# Antibody Fv variants against a DUF5666 domain-containing protein

Target, DUF5666 domain-containing protein: MLRSAILGAAFLGLAAPALATTFTFETAKPVDDSRVTVIGTVWTCEGTVCTGDMDRKKVTLRDCKKIAKKTGEITSFKNDKYELSAEDIETCKASARD

Starting Fv, numbered sequentially along each chain: VH: QVQLQESGPGLVKPSETLSLTCTVSGFSVSNQFLHWVRQAPGKGLEWLGVIGSFIVLHYNTPFTSRLTISVDTSKNQFSLKLSSVTAADTAVYYCARSKGNALAHWGQGTLVTVSS VL: EIVLTQSPDFQSVTPKEKVTITCRASQSIEKYLHWYQQKPDQSPKLLIKHASESLSGIPSRFSGSGSGTDFTLTINSLEAEDAATYYCQQSFRYPLTFGQGTKLEIK

In silico complex, binder last:
Amino acid sequence: MLRSAILGAAFLGLAAPALATTFTFETAKPVDDSRVTVIGTVWTCEGTVCTGDMDRKKVTLRDCKKIAKKTGEITSFKNDKYELSAEDIETCKASARD
Amino acid sequence: QVQLQESGPGLVKPSETLSLTCTVSGFSVSNQFLHWVRQAPGKGLEWLGVIGSFIVLHYNTPFTSRLTISVDTSKNQFSLKLSSVTAADTAVYYCARSKGNALAHWGQGTLVTVSS
Amino acid sequence: EIVLTQSPDFQSVTPKEKVTITCRASQSIEKYLHWYQQKPDQSPKLLIKHASESLSGIPSRFSGSGSGTDFTLTINSLEAEDAATYYCQQSFRYPLTFGQGTKLEIK
């Protein structure tokens, strides 16, 4: 009925699953694990870059701190529209223990 | 089977833009780390840059003002544009895909000559 | 930028000999060093990743060792088909960099 009309073949590009937005964060050192789970998201990591899909609009300092506690120092956290400010990145770095 | 294939003009005039496309098969360009590497005749390998997950870009320092790497998901391709070329840009150009921080899959390479 | 310096630049070797190629980094890159083989008119081929990880489809005579700044690629019984140029490459941080290459020739 209504749900079928929204998700059916009407989206020929299969864009319906794109409700989540792609986010990236970068670390000061490479991340060995190719997959890291933090803030309810599985991140695919390659070197110092990790990529994940989250159902939210923008990056936050709170999320940066949680990621940094898991992966180490963060140097960048962004999506296609929003990027954590340089000031917030510096604050986030201070929260990373190692 | 994973494959990458470079295509584009083999001859480019000085001061013009070198433009190459890498067509991939066996994987989607989405959520991949896709690189350009070049090799001048008789010389070593030179890393040019990477595009990851559409939005992560890193360029080698000498190329930051001249190099653009982009991806086209509808065609399963990614591209290189290098502006204002000189004879020093004559090289074999490779596209590559990294896995585990290493360049695991390479195209066959395409020679681009910059000459009048 | 992290500079990788290979040694030697060139080596003429006899089949069945043990061959050692070194790569020295200008700063610690931990284990984030990879080795490639490039035969004439061919694309580079990944041989060893993360200093010492072997890969499916690569002959067991190829091995890697080292960490930090000093790394070694070893070929433990050279075959004629191993004549090629060998490159190290670091992935510790951007920009990615390659060593200048080591060319091995037979005899």

All structures and binding outcomes here were predicted by computation, not measured.

## Polar contacts of CDR-H2, CDR-H3 and CDR-L1

The mutant combining heavy Ser53 to Asn, heavy His58 to Leu and light Tyr32 to Thr was a large predicted regression from the starting design, which remained the incumbent. Heavy Ser53 had hydrogen-bonded to target Thr51, heavy His58 to target Glu26, and light Tyr32 to target Asp32. The mutant could not be placed reliably on the target, and the loss could not be assigned to any one mutation.

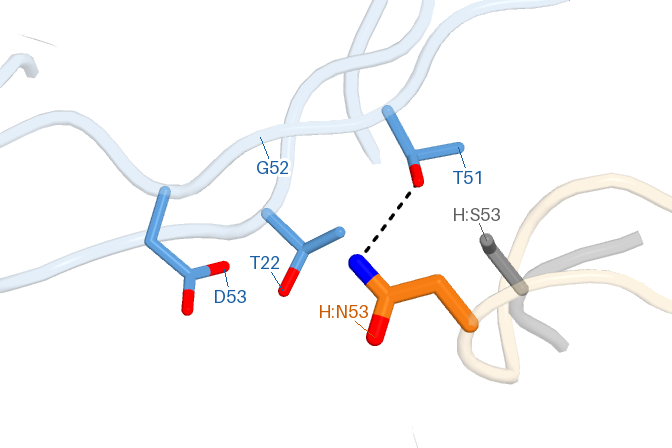
Heavy Ser53 to Asn, with the old side chain gray, the new one orange, and target residues including Thr22 and Thr51 blue. Only one of the repeated predictions is pictured each time, with dashes for its possible hydrogen bonds; the discussion ignores those that don't recur across predictions.

Together, heavy Ser98 to Asp, heavy Asn101 to Arg and light Lys31 to Leu sharply reduced computed affinity. Both heavy residues had hydrogen-bonded to target Glu46, and light Lys31 had formed a salt bridge with target Asp32. No dependable pose emerged. Placing an acid beside target Glu46 and removing the salt bridge were plausible costs, though neither was tested alone.

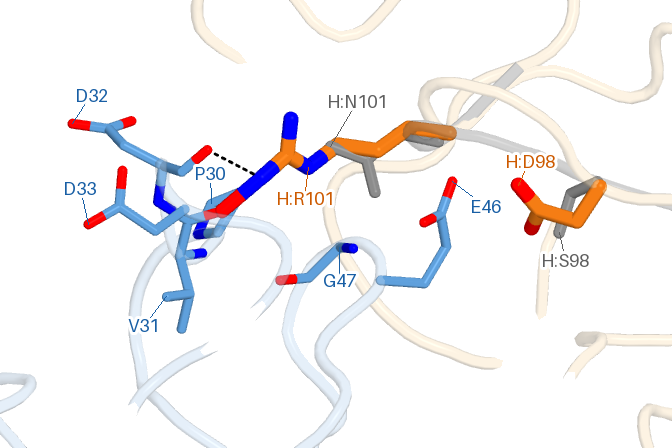
Heavy Asn101 to Arg and Ser98 to Asp, near target Asp32, Glu46 and Gly47.

Changing light Tyr32 to Gly was expected to make binding much weaker. The tyrosine had rested against target Pro30 and hydrogen-bonded to target Asp32. Glycine has no side chain to do either job, which probably explained why the mutant had no convincing pose.

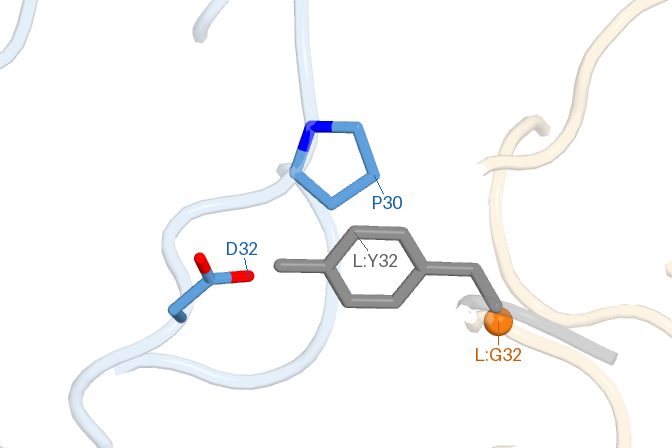
Light Tyr32 to Gly, beside target Pro30 and Asp32.

Heavy Asn101 to Leu fell far behind the incumbent in predicted binding. The asparagine had bonded through its own backbone to target Glu46 and through its side chain to the backbone of target Gly47. Leucine is similar in size but has no side-chain hydrogen-bonding group, and the mutant's uncertain placement suggested that the amide mattered.

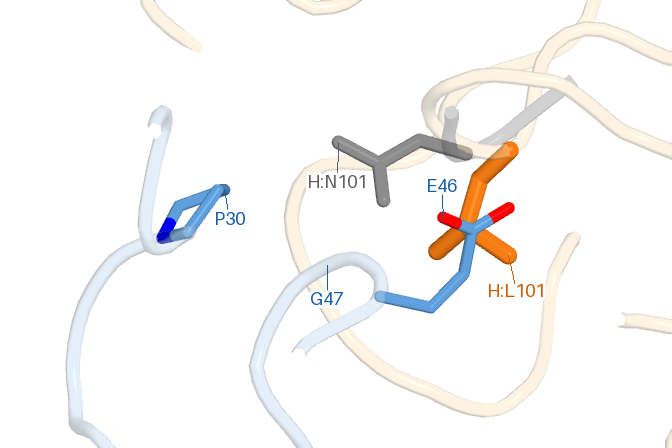
Heavy Asn101 to Leu, with target Pro30, Glu46 and Gly47.

## CDR-L3 and the heavy chain along target Glu46 to Thr51

In the modelled complex, light Ser91 to Phe was a strongly affinity-enhancing change. Serine had only grazed target Pro30, whereas the ring lay against target Gly47, where the lack of a side chain leaves the backbone accessible. Heavy Asn101 also gained a hydrogen bond to the backbone of target Val31, and light Glu30 packed against target Lys29. The ring probably filled unused space, and this mutant became the incumbent.

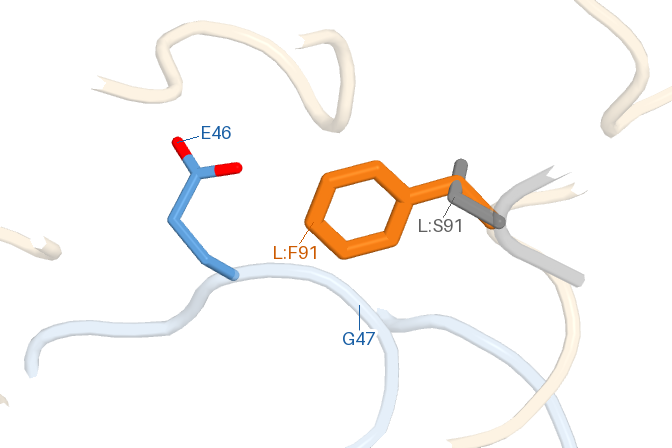
Light Ser91 to Phe, beside target Glu46 and Gly47.

Taking light Phe91 to Tyr was predicted to weaken binding. The packing against target Gly47 gave way to glancing contact with that residue and target Pro30, and heavy Asn101 lost its bond to target Val31. The added hydroxyl may have kept the ring from seating, so phenylalanine stayed.

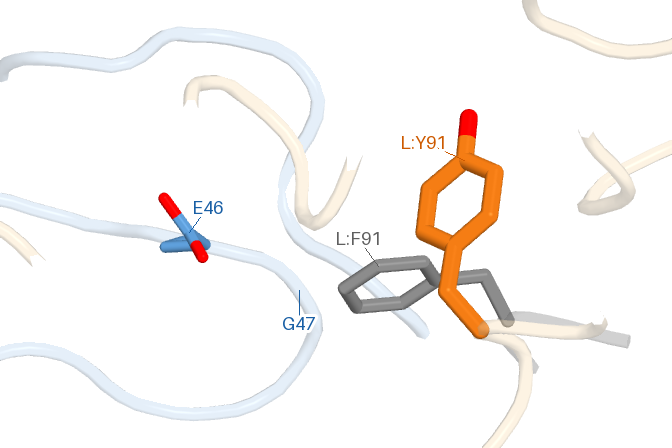
Light Phe91 to Tyr, beside target Glu46 and Gly47.

Heavy Leu57 to Ile was a computed step back from the incumbent. Leucine had covered target Val49 and Thr51, while isoleucine held no lasting contact. Branching nearer the backbone probably suited this strand less well, and a new contact between heavy Ile55 and target Thr24 did not compensate.

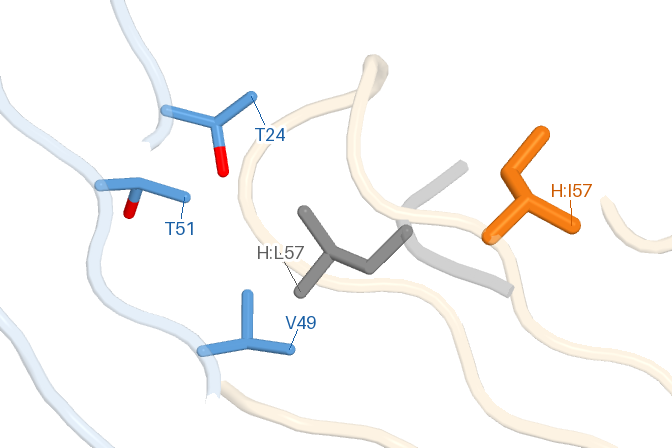
Heavy Leu57 to Ile, with target Thr24, Val49 and Thr51.

The heavy Asn101 to Asp mutant had reduced affinity in the model. Hydrogen bonds to target Val31, Glu46 and Gly47 were replaced by faint contact with the latter two. Aspartate keeps the shape of asparagine but lacks its side-chain donor, and its charge may also have been unwelcome near target Glu46.

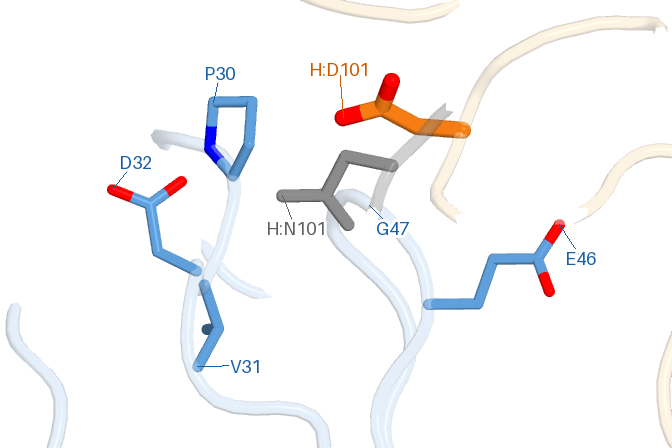
Heavy Asn101 to Asp, near target Val31, Glu46 and Gly47.

Changing light Phe91 to Arg was expected to loosen binding greatly. The ring that had lain on target Gly47 was gone, and no reliable complex was obtained. A long, charged side chain seemed a poor substitute for a flat, nonpolar one, even with target acids nearby.

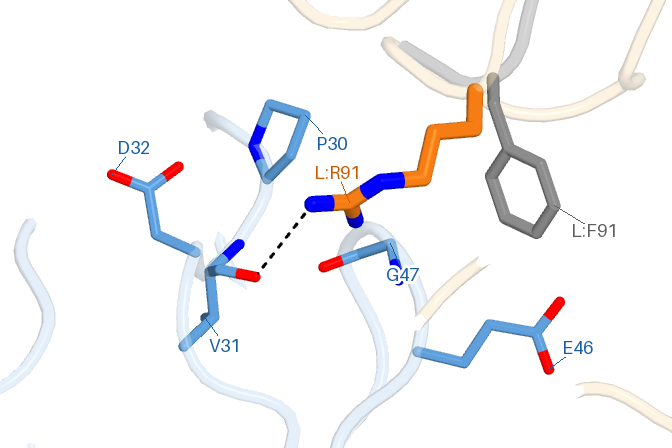
Light Phe91 to Arg, near target Asp32, Glu46 and Gly47.

## CDR-L3 at target Pro30 and Val49

Light Phe92 to Leu was a large predicted regression from the incumbent. Phenylalanine had spanned target Lys29 and Pro30, but leucine reached only the lysine, and the pose shifted. Light Phe91 picked up target Pro30, while light Tyr32 lost its packing and hydrogen bond with target Asp32, and heavy Asn101 its bond to target Val31. The larger ring appeared to help hold neighbouring contacts in register.

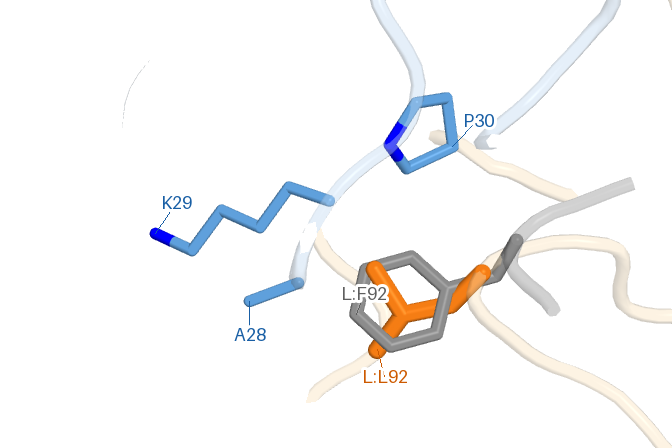
Light Phe92 to Leu, with target Ala28, Lys29 and Pro30.

For the modelled complex, light Tyr94 to Phe enhanced affinity, and it was carried forward. The ring stayed on target Val49 but gave up its hydroxyl's bond to the backbone of target Glu46. The bond from heavy Asn101 to target Val31 also disappeared. These contacts did not explain the gain, although burying a hydroxyl can cost more than its hydrogen bond repays.

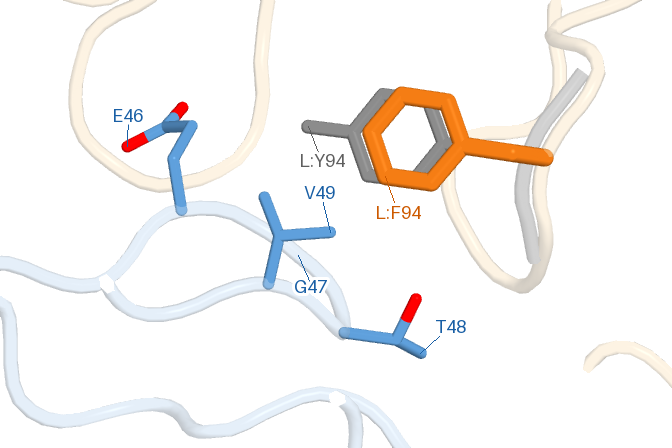
Light Tyr94 to Phe, near target Glu46 and Val49.

## CDR-H1 and CDR-H2

Adding heavy Gln32 to Lys was predicted to make binding weaker. Neither residue touched the target consistently, so the contacts offered no explanation.

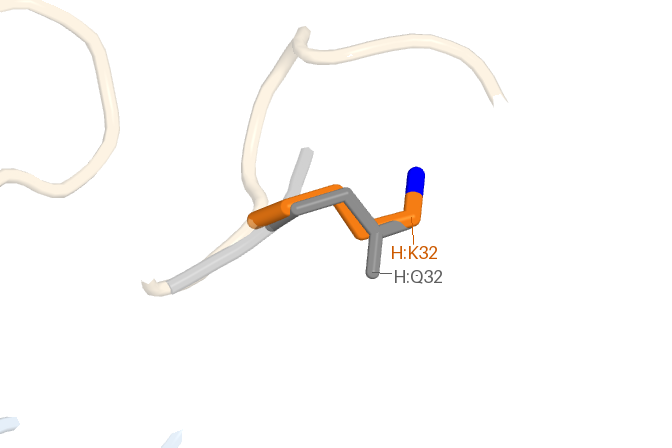
Heavy Gln32 to Lys, with no target residue close enough to draw.

Heavy Gln32 to Lys, Phe54 to Asn and Val56 to Pro together improved on the incumbent's predicted binding, and all three were kept. None of these positions held a steady target contact before or after, but heavy Asn101 regained its bond to target Val31. An indirect effect on loop shape was possible, since proline restricts the backbone and asparagine suits turns. The lysine had been unfavourable alone, so the gain presumably needed one or both of its companions.

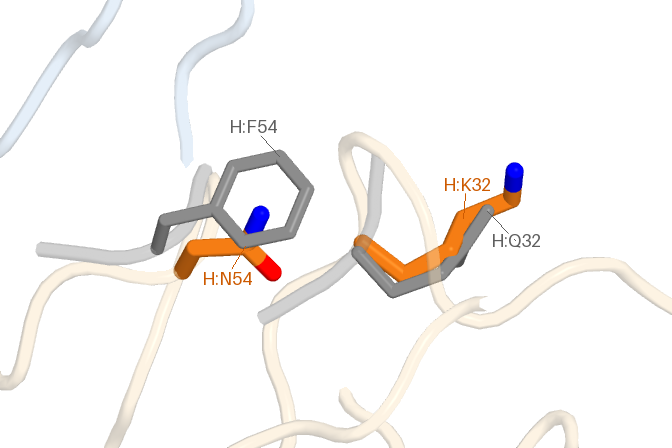
Heavy Gln32 to Lys and Phe54 to Asn, with no target residue close enough to draw.

In this new background, heavy Leu57 to Ile again reduced computed affinity. Isoleucine retained target Val49 but lost target Thr51. Target Glu46 also traded its hydrogen bond with heavy Ser98 for one with the backbone of heavy Gly100. Both tests suggested that leucine's shape was better for spanning the two strand residues.

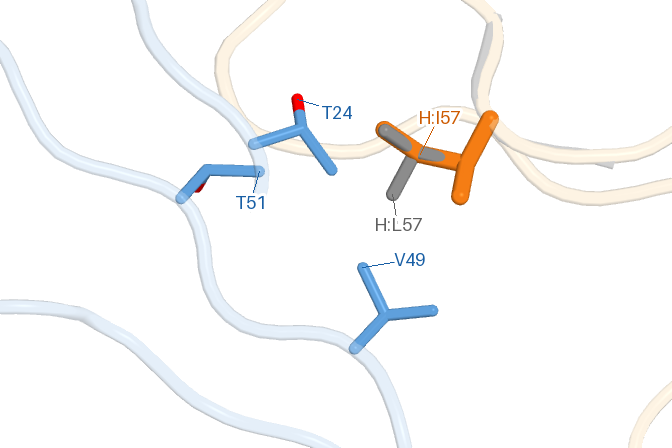
Heavy Leu57 to Ile, with the old binder laid onto the new pose, near target Thr24, Val49 and Thr51.

Changing heavy Phe33 to His was expected to make binding far weaker. Phenylalanine had covered target Thr44, Cys45, Glu46 and Val49. Histidine left target Thr44, reached target Cys50 and Thr51, and hydrogen-bonded to the latter. Meanwhile, heavy Ser53 lost its hold on target Thr51, and heavy Ser98 its bond to target Glu46. Despite some new contacts elsewhere, the polar ring seemed to disrupt existing pairings, and the mutation was dropped.

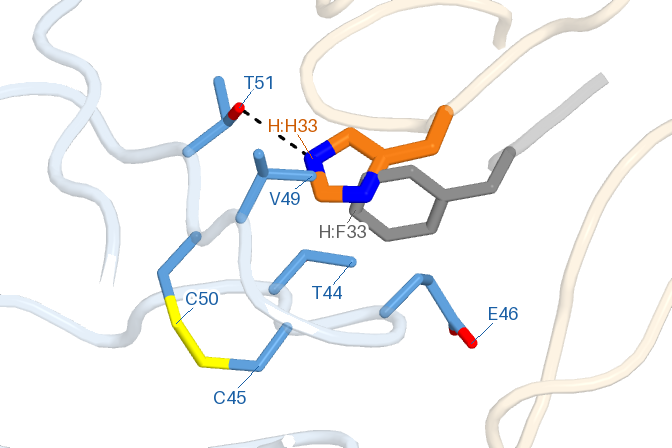
Heavy Phe33 to His, near target Thr44, Glu46, Val49 and Thr51.

## The whole interface

The best design overall was: VH: QVQLQESGPGLVKPSETLSLTCTVSGFSVSNKFLHWVRQAPGKGLEWLGVIGSNIPLHYNTPFTSRLTISVDTSKNQFSLKLSSVTAADTAVYYCARSKGNALAHWGQGTLVTVSS VL: EIVLTQSPDFQSVTPKEKVTITCRASQSIEKYLHWYQQKPDQSPKLLIKHASESLSGIPSRFSGSGSGTDFTLTINSLEAEDAATYYCQQFFRFPLTFGQGTKLEIK

It carried light Phe91 and Phe94 with heavy Lys32, Asn54 and Pro56, and its predicted binding was far better than that of the starting design.

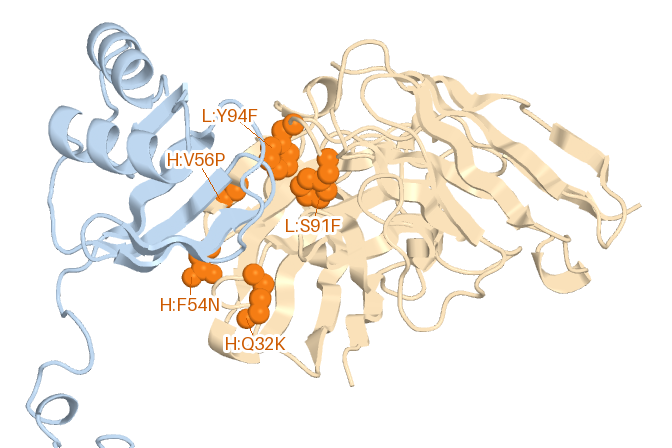
The final complex, with the target pale blue, the binder pale orange, and side chains that differ from the start as orange spheres.

The predictions favoured nonpolar rings over the target's strands and loops: heavy Phe33 across target Thr44 to Glu46 and Val49, light Phe91 on target Glu46 and Gly47, light Phe92 on target Lys29 and Pro30, and light Phe94 on target Val49. Heavy Leu57 bridged target Val49 and Thr51.

Around that packing, they favoured an amide at heavy 101 for the target backbone and a tyrosine at light 32 for target Pro30 and Asp32. The best design also kept hydrogen bonds from heavy Ser53, His58 and Ser98 to target Thr51, Glu26 and Glu46, and salt bridges from light Glu30 and Lys31 to target Lys29 and Asp32, respectively. None of those five binder residues was mutated alone.

The predictions disfavoured hydroxyls on the rings at light 91 and 94, charge at light 91 or heavy 101, leucine at heavy 101, smaller side chains at light 32 and 92, isoleucine at heavy 57, and histidine at heavy 33.